# Side-chain changes in a minibinder against PilZ

The site on the pilus assembly protein PilZ from Clostridia posed a mixed chemical problem. Its strands and loops presented hydrophobic side chains among charged groups and exposed backbone, so a binder had to cover greasy surface without leaving polar atoms unpaired.

Target sequence: MLDLKKYFTIAEKIQMDYINKRGCLQEFTSQVIEIHDNEMMDILIPIYKNENVYLEQNAIVKLVVQKEGAVYEFKALLHEKLFGVIPLLRLKVFPDINKIQRRDYYRLKLMKDAEIRLVEDLKTRKYGEVLKGNLHDISAGGLLFSSNKQLEKDAMLEFKLDLNGKKLIIFGIIVRRTLAANSKTQYHYGVKYDRMSEFERNEINRYIFEEQRRLIKKGLI

Starting binder, a two-helix design: DDDDDDGGANSPEEREFQRELREMIRVLRAFQQKLQDLFDRKRFFDYDDDDEEEEEEEEEIDELDEEVKEEFKRFIRRHPRLLRRYLRRLRRRR

Co-folded model of the target and the binder:
């Protein structure tokens, strides 16, 4: 009943998740070697630190694959471990599919300075200090910026953006913070827009479309 | 000795398949290691898949992935029945 070829392609990279007997989630990558007719699929045994990963007999694993902008999750039973020229796992894939919409909006990668303010009380329009930050991507639903300033999750920020000469003031809430690679003082912040009007969203979408067209013309030249 | 690299595969075609299979697997495993290394770094720095540096490296990995996929598909086309037969014969030696 489940047609694996609808979701998996030979040689395609996939993710395999496994909860070991200590209850720890382990997340691995693998590649599809062969798809059989009876809901069976062969994948390479995952590698960690140059060694084949150990899986318990009859383990249940989760398979994750991305197709056409969506993420699909499957449960599978480890049917057999095969060692030889091809170190592979033979999996029986269960028919229950979990589809996850990963993103609602296209994200444009950029490097753009932005003027940012901490919003302390929006009702009284009380603001904190002005920050300088760099935008790394922008979408109709949010943006990613970096700064040396340590900001807390759920902090509200005001962004003064210049989008091809169009000046826009927008608000967003920090939903993620990471430390930038190879830095002890630079943070990357994921921001979800708050109080976004349709006008503001349309202006951001127009900017993204214009920049995509510019990048396409540049690549063709 | 009945397993001269695999004594049951005495044809030149089967010996060439075995040599090509070993090379193909070496390519796949090398790519697998690169992919796992990126995946591990992404897991430490990706709060909702928005990290720009990881997305650039992902694009480079996607290009290599396409090359590896094409190479594997060509290997399968050169040996359309032999891979499946080989996989059916694998069932023990753990």

All structures and effects on binding were computed, not measured. Each mutant was made from, and compared with, the best design so far, called the baseline. Changes always refer to binder residues.

1. Glu52Ile/Glu55Lys/Arg94Gly left predicted affinity about the same. Neither the two helix 2 positions nor the final residue had a stable target contact before or after, which probably explained the tolerance. The pose shifted and binder Leu28 lost its backbone hydrogen bond to target Gln31, at no evident cost. The starting design remained the baseline.

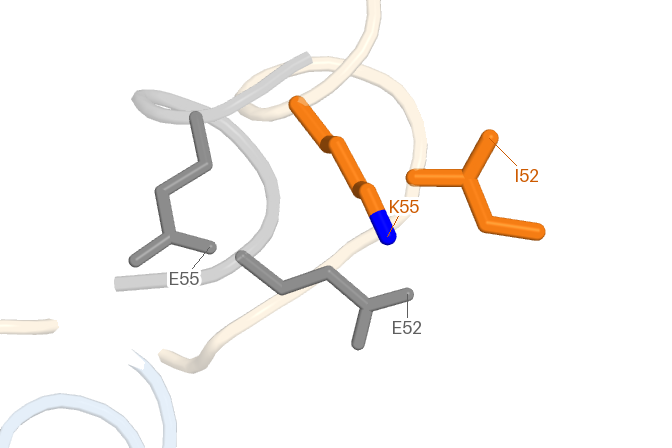
Glu52Ile/Glu55Lys, with old side chains gray and new ones orange; target residues, blue in close-ups, are too distant to appear here. In every panel, a dashed line is a polar contact in that particular model; the text goes by what most predictions agree on, which may be fewer bonds.

2. Against the baseline, Phe72Ile/Arg91Lys was predicted to give a poorer binder. Phe72, on binder helix 2, had covered target Ile10, Ala11 and Ile33, whereas isoleucine met Ala11 and Gln31. Binder position 91 only grazed the target in either form. The smaller side chain at 72 may have covered the hydrophobic patch less well, although that change was not tested alone.

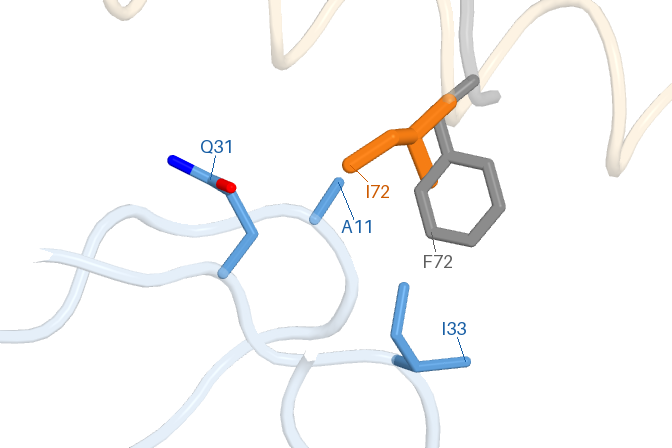
Phe72Ile with target Ala11, Gln31 and Ile33.

3. With Glu52Gln/Glu53Arg/Lys73Gln, the binder likely ranked below the baseline. Its positions 52 and 53 had no lasting contacts, and position 73 brushed target Ile10 both before and after. The pose moved, but the contacts did not explain the decline.

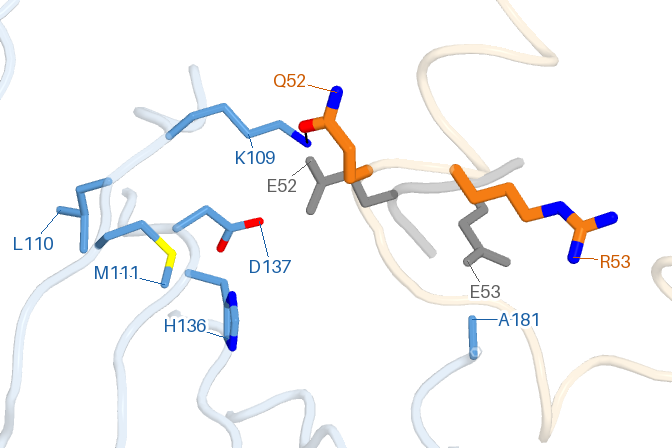
Glu52Gln/Glu53Arg with target Lys109, Leu110, Met111, His136, Asp137 and Ala181.

4. Following Leu21Met/Leu87Ala/Arg94Phe, the target was expected to be bound far worse than by the baseline. Binder Leu21 had rested on target loop residues Val85 and Ile86, while binder Leu87 lay against target Glu34 and hydrogen-bonded through its backbone to target Arg90. The mutant could not be placed reliably, so disrupted packing at the two leucines was only a plausible cause.

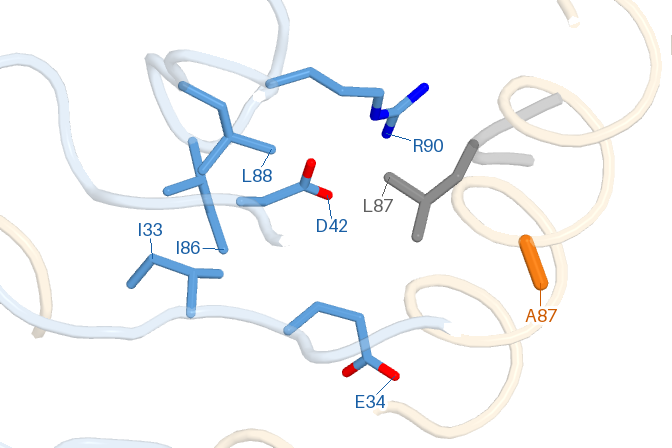
Leu87Ala with target Ile33, Glu34, Asp42, Ile86, Leu88 and Arg90.

5. Arg29Lys/Arg43Lys/Arg93Gln produced looser modelled binding than the baseline. Arg29, on binder helix 1, had lain across target Leu44, Ile47 and Pro87 while hydrogen-bonding to Asn52 and the Ile45 backbone. Lysine kept only the Ile47 and Pro87 contacts, perhaps because it lacks arginine's broad array of donors. Binder Lys43 preserved the salt bridge to target Glu27, and position 93 stayed free. Elsewhere, the bridge from binder Arg84 to target Glu34 broke.

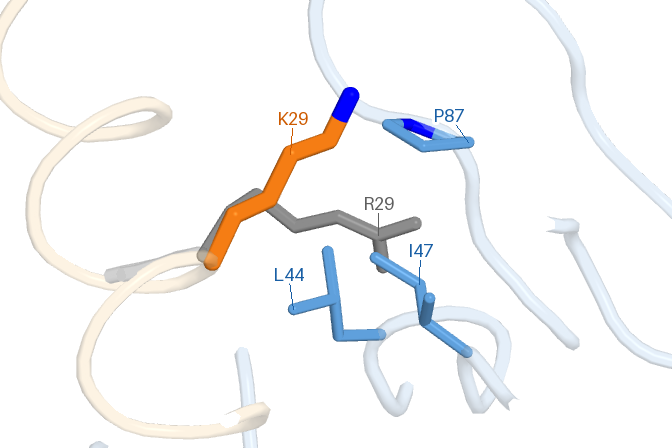
Arg29Lys with target Leu44, Ile47 and Pro87.

6. On this prediction, Gln32Met/Leu35Met/Glu59Phe made binding much weaker. Binder Gln32 had fitted against target Leu44 and Ile47 and hydrogen-bonded to the Ile45 backbone. Binder Leu35 had contacted target Lys13 and Thr29, while position 59 had no steady partner. Methionine cannot replace an amide's hydrogen bonding, which may have mattered, but no trustworthy pose emerged to check this.

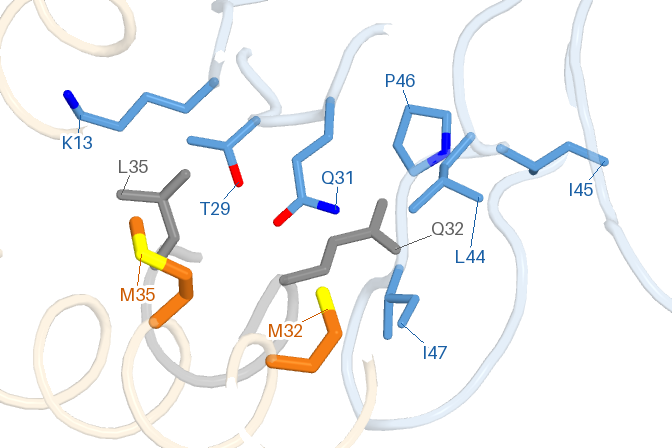
Gln32Met/Leu35Met, overlaid on the earlier pose, with target Lys13, Thr29, Leu44, Ile45 and Ile47.

7. Gln32Ser/Asp62Glu worsened predicted affinity. Serine only skimmed target Thr29, Gln31 and Ile47, giving up glutamine's packing and its bond to the target Ile45 backbone. Binder Arg29 lost its bond to that backbone too. A new salt bridge from binder Glu62 to target Lys13 did not compensate, suggesting that position 32 needed reach as well as polarity.

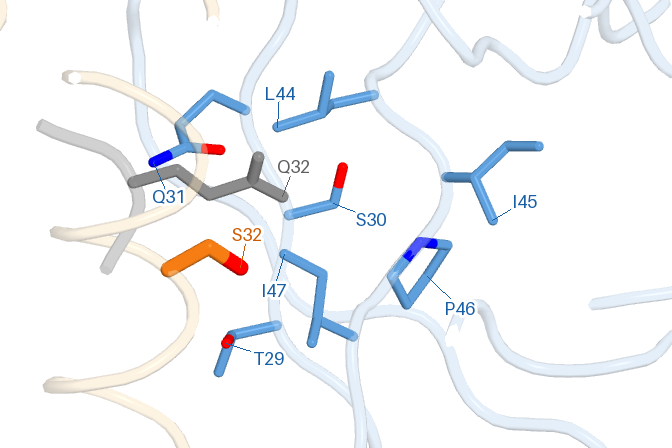
Gln32Ser with target Thr29, Gln31, Leu44, Ile45 and Ile47.

8. Against the baseline, Leu83Phe/Arg84Asn was predicted to leave a poorer binder. The short, neutral asparagine lost arginine's salt bridge to target Glu34, and phenylalanine made only glancing contact with target Ile33, Glu34 and Ile86. Losing the charge pair was a likely contributor, and new hydrogen bonds from binder Tyr86 to the target backbone at Val85 and Ile86 did not rescue the mutant.

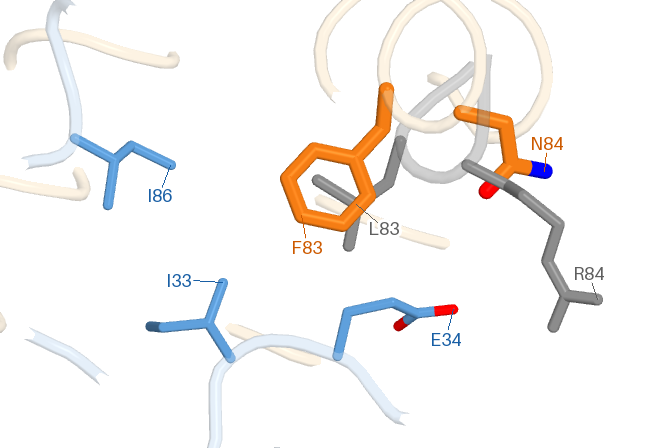
Leu83Phe/Arg84Asn with target Ile33, Glu34 and Ile86.

9. With Ile25Phe/Phe45Leu, the binder likely ranked above the baseline. Ile25 of binder helix 1 had reached only target Ile86, but the ring spread over Val85, Ile86 and Pro87. Binder Leu45 just grazed target Arg176. In the shifted pose, binder Met24 and Leu28 settled onto target Ile86 as binder Leu21 left it. Broader coverage of this hydrophobic loop may have helped, although neither change was isolated. Both were carried forward as the new baseline.

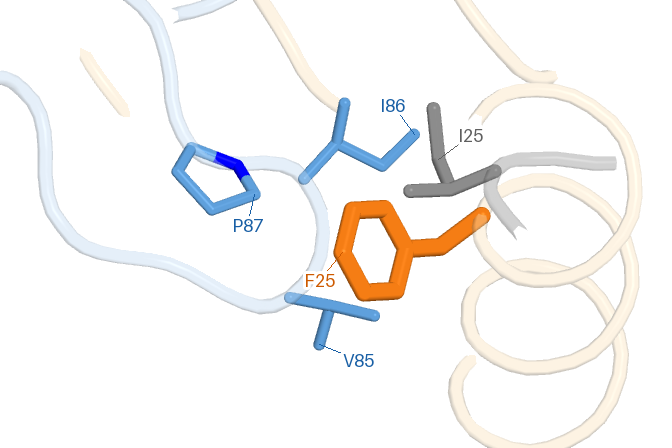
Ile25Phe with target Val85, Ile86 and Pro87.

10. Following Arg43Leu/Tyr47Met/Ile76Met, the target was expected to be bound worse than by the new baseline. Leucine gave up the salt bridge to target Glu27. Binder loop residue Tyr47 had nestled among target Arg107, Asp137, Ile138, Ser139, Gly142 and Leu143, with hydrogen bonds as well as packing, and methionine retained none of this. Binder position 76 moved from target Ala11 to Ile10. Either of the first two losses could have accounted for the decline.

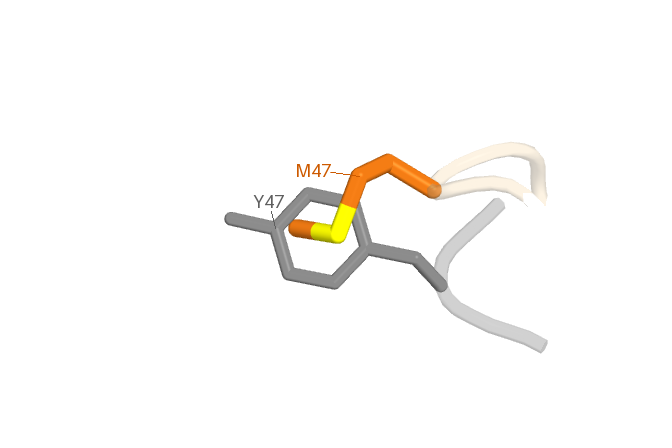
Tyr47Met, with no target residue near enough to draw.

11. Arg22Ala/Phe25Ala/Gln33Leu produced modelled binding roughly equivalent to the baseline. Binder Ala22 kept only a faint touch on target Val85, and Ala25 held Val85 but not Ile86 or Pro87. Binder Leu33 added target Ile47 to the existing Asn50 contact. That hydrophobic gain may have offset the losses; in any case, the ring at 25 was dispensable in this combination. The baseline was retained.

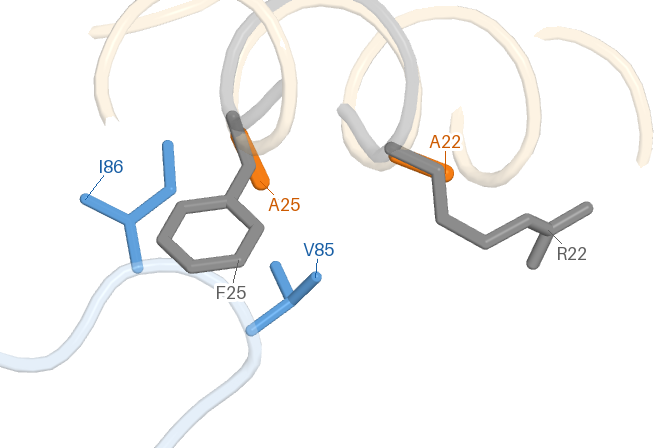
Arg22Ala/Phe25Ala with target Val85 and Ile86.

12. On this prediction, Arg29Glu/Asp40Thr/Tyr47Met made binding much weaker. Binder Glu29 still lay on target Ile47 but lost the hydrogen bond to Asn52. Binder Thr40 lost a marginal touch on target Tyr48, and methionine again made none of the tyrosine's contacts. Binder Gln32 also lost its bond to the target Ile45 backbone, so the damage probably had several sources.

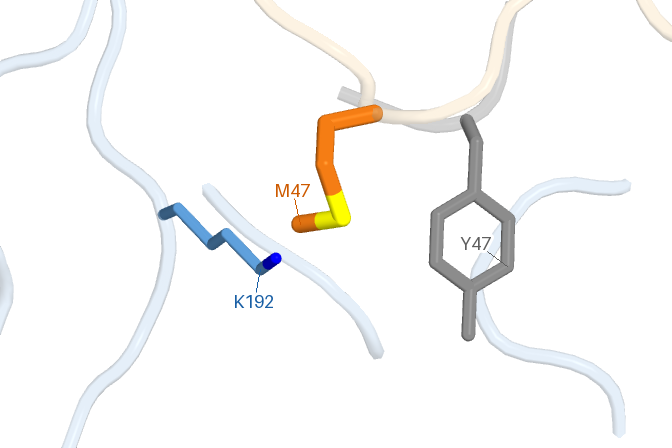
Tyr47Met with target Lys192.

13. Leu35Gly/Phe39Met/Ile76Asn sharply worsened predicted affinity. Binder Phe39 had spanned target Gln15, Glu27, Phe28 and Thr29, of which methionine reached only Gln15. Glycine removed the packing against target Lys13 and Gln31, and asparagine abandoned target Ala11. The salt bridge from binder Asp65 to target Lys13 also disappeared. Reduced coverage of the strands was the likely cause, and glycine may also have destabilized helix 1.

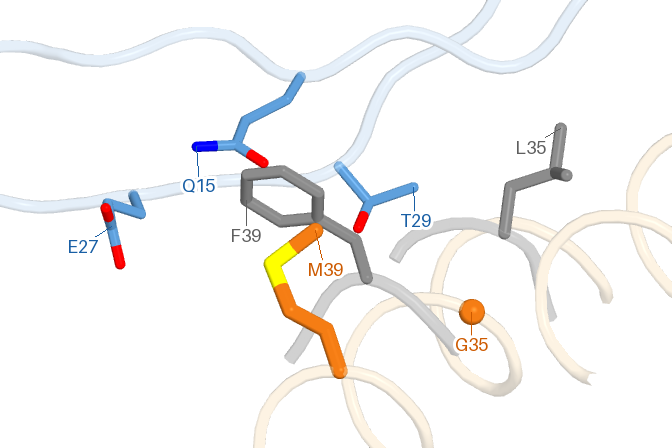
Leu35Gly/Phe39Met with target Gln15, Glu27 and Thr29.

14. Against the baseline, Met24Asn/Gln36Arg/Tyr86Lys was predicted to give a far poorer binder. Binder Met24 and Tyr86 had both leaned on target Ile86, with the tyrosine also bonding to that loop's backbone. Binder Gln36 had hydrogen-bonded to the target Thr29 backbone. Asparagine and lysine may have suited the greasy loop poorly, and arginine may have been too long, but the mutant's placement was too uncertain to tell.

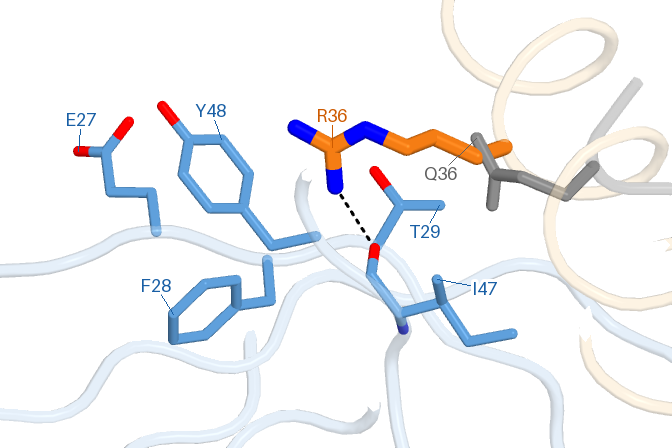
Gln36Arg with target Glu27, Phe28, Thr29, Ile47 and Tyr48.

15. With Gln32Tyr/Phe39Ile/Phe44Tyr, the binder likely ranked far below the baseline. The changes replaced the amide bonded to the target Ile45 backbone, removed the ring lying across the strands, and altered a residue touching target Lys192. No dependable pose resulted. Tyrosine may have been too bulky at 32, where methionine and serine had also accompanied declines.

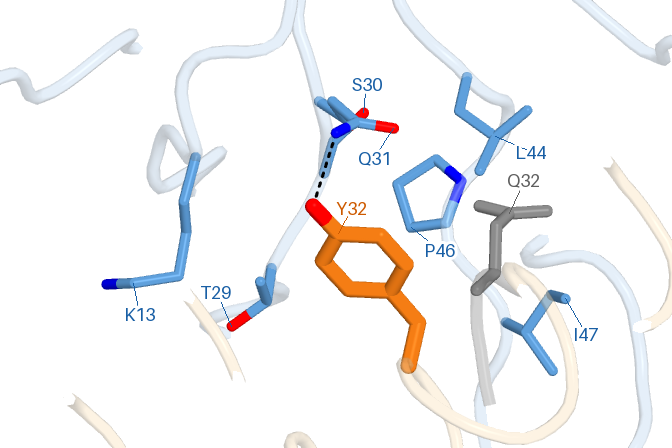
Gln32Tyr with target Thr29, Gln31, Leu44, Pro46 and Ile47.

16. Following Arg43Lys/Glu54Ala/Pro80Arg, the target was expected to be bound better than by the baseline. Pro80, on binder helix 2, had made no stable contact. Arginine there lay against target Ile10, hydrogen-bonded to the Ile33 backbone and formed a salt bridge with Glu34. Binder Lys43 kept the bridge to target Glu27, and Ala54 shed only a slight touch on target Arg176. The new arginine contacts offered a plausible explanation, though no mutant separated the three changes. All were carried into the baseline.

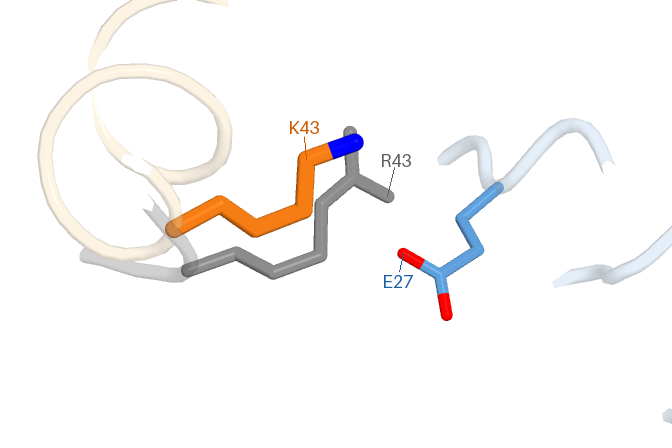
Arg43Lys with target Glu27.

17. Asp49Gln/Lys73Trp/Tyr86Met produced looser modelled binding than that baseline. Binder Met86 still touched target Ile86 but lost the Gly84 contact and the hydrogen bonds to the Val85 and Ile86 backbone. Binder Phe25 also slipped off target Val85. Binder position 49 stayed unengaged and position 73 stayed on target Ala11, so the missing phenol group was the likeliest explanation.

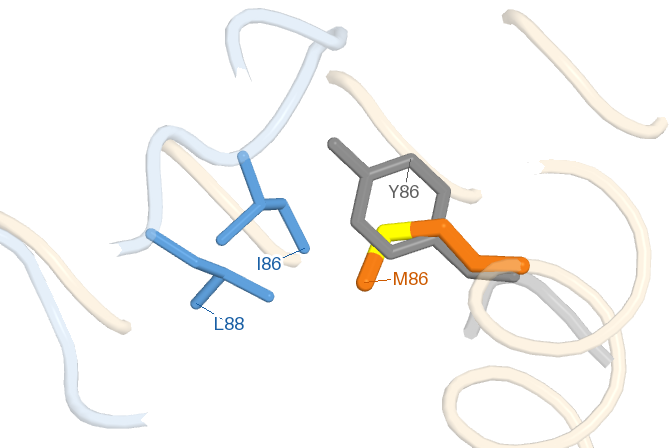
Tyr86Met with target Ile86 and Leu88.

The best design overall was mutant 16, which carried Ile25Phe/Arg43Lys/Phe45Leu/Glu54Ala/Pro80Arg. It was predicted to bind far better than the start, with a confidently modelled interface.

Final sequence: DDDDDDGGANSPEEREFQRELREMFRVLRAFQQKLQDLFDRKKFLDYDDDDEEAEEEEEEIDELDEEVKEEFKRFIRRHRRLLRRYLRRLRRRR

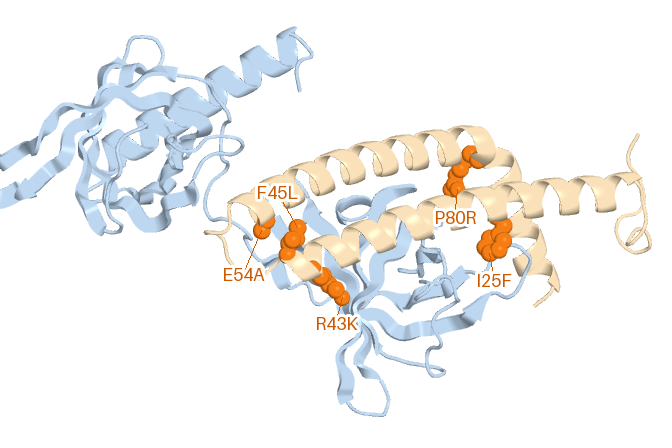
The final complex, with the target pale blue, the binder pale orange and side chains that differ from the start as orange spheres.

Since every mutant combined changes, preferences at single positions remained inferences. On binder helix 1, the predictions favored long hydrogen-bonding side chains: Arg29 for target Asn52, Gln32 for the target Ile45 backbone and Gln36 for the target Thr29 backbone. They favored hydrophobic bulk alongside, with binder Leu35 and Phe39 on the strands, and binder Leu21, Met24, Phe25 and Leu28 on the target loop from Val85 to Pro87, although alanine at 25 was tolerated in one combination. Either arginine or lysine at binder position 43 paired with target Glu27.

On binder helix 2, the predictions favored Phe72 over target Ala11, arginines at 80 and 84 beside target Glu34, and a tyrosine at 86 that both covered the loop and bonded to its backbone. They disfavored replacing binder Gln32, shrinking the hydrophobic residues on the strands, and removing the positive charges facing target Glu27 and Glu34. Both mutants lacking binder Tyr47 also fared worse, although that residue was not part of the final interface.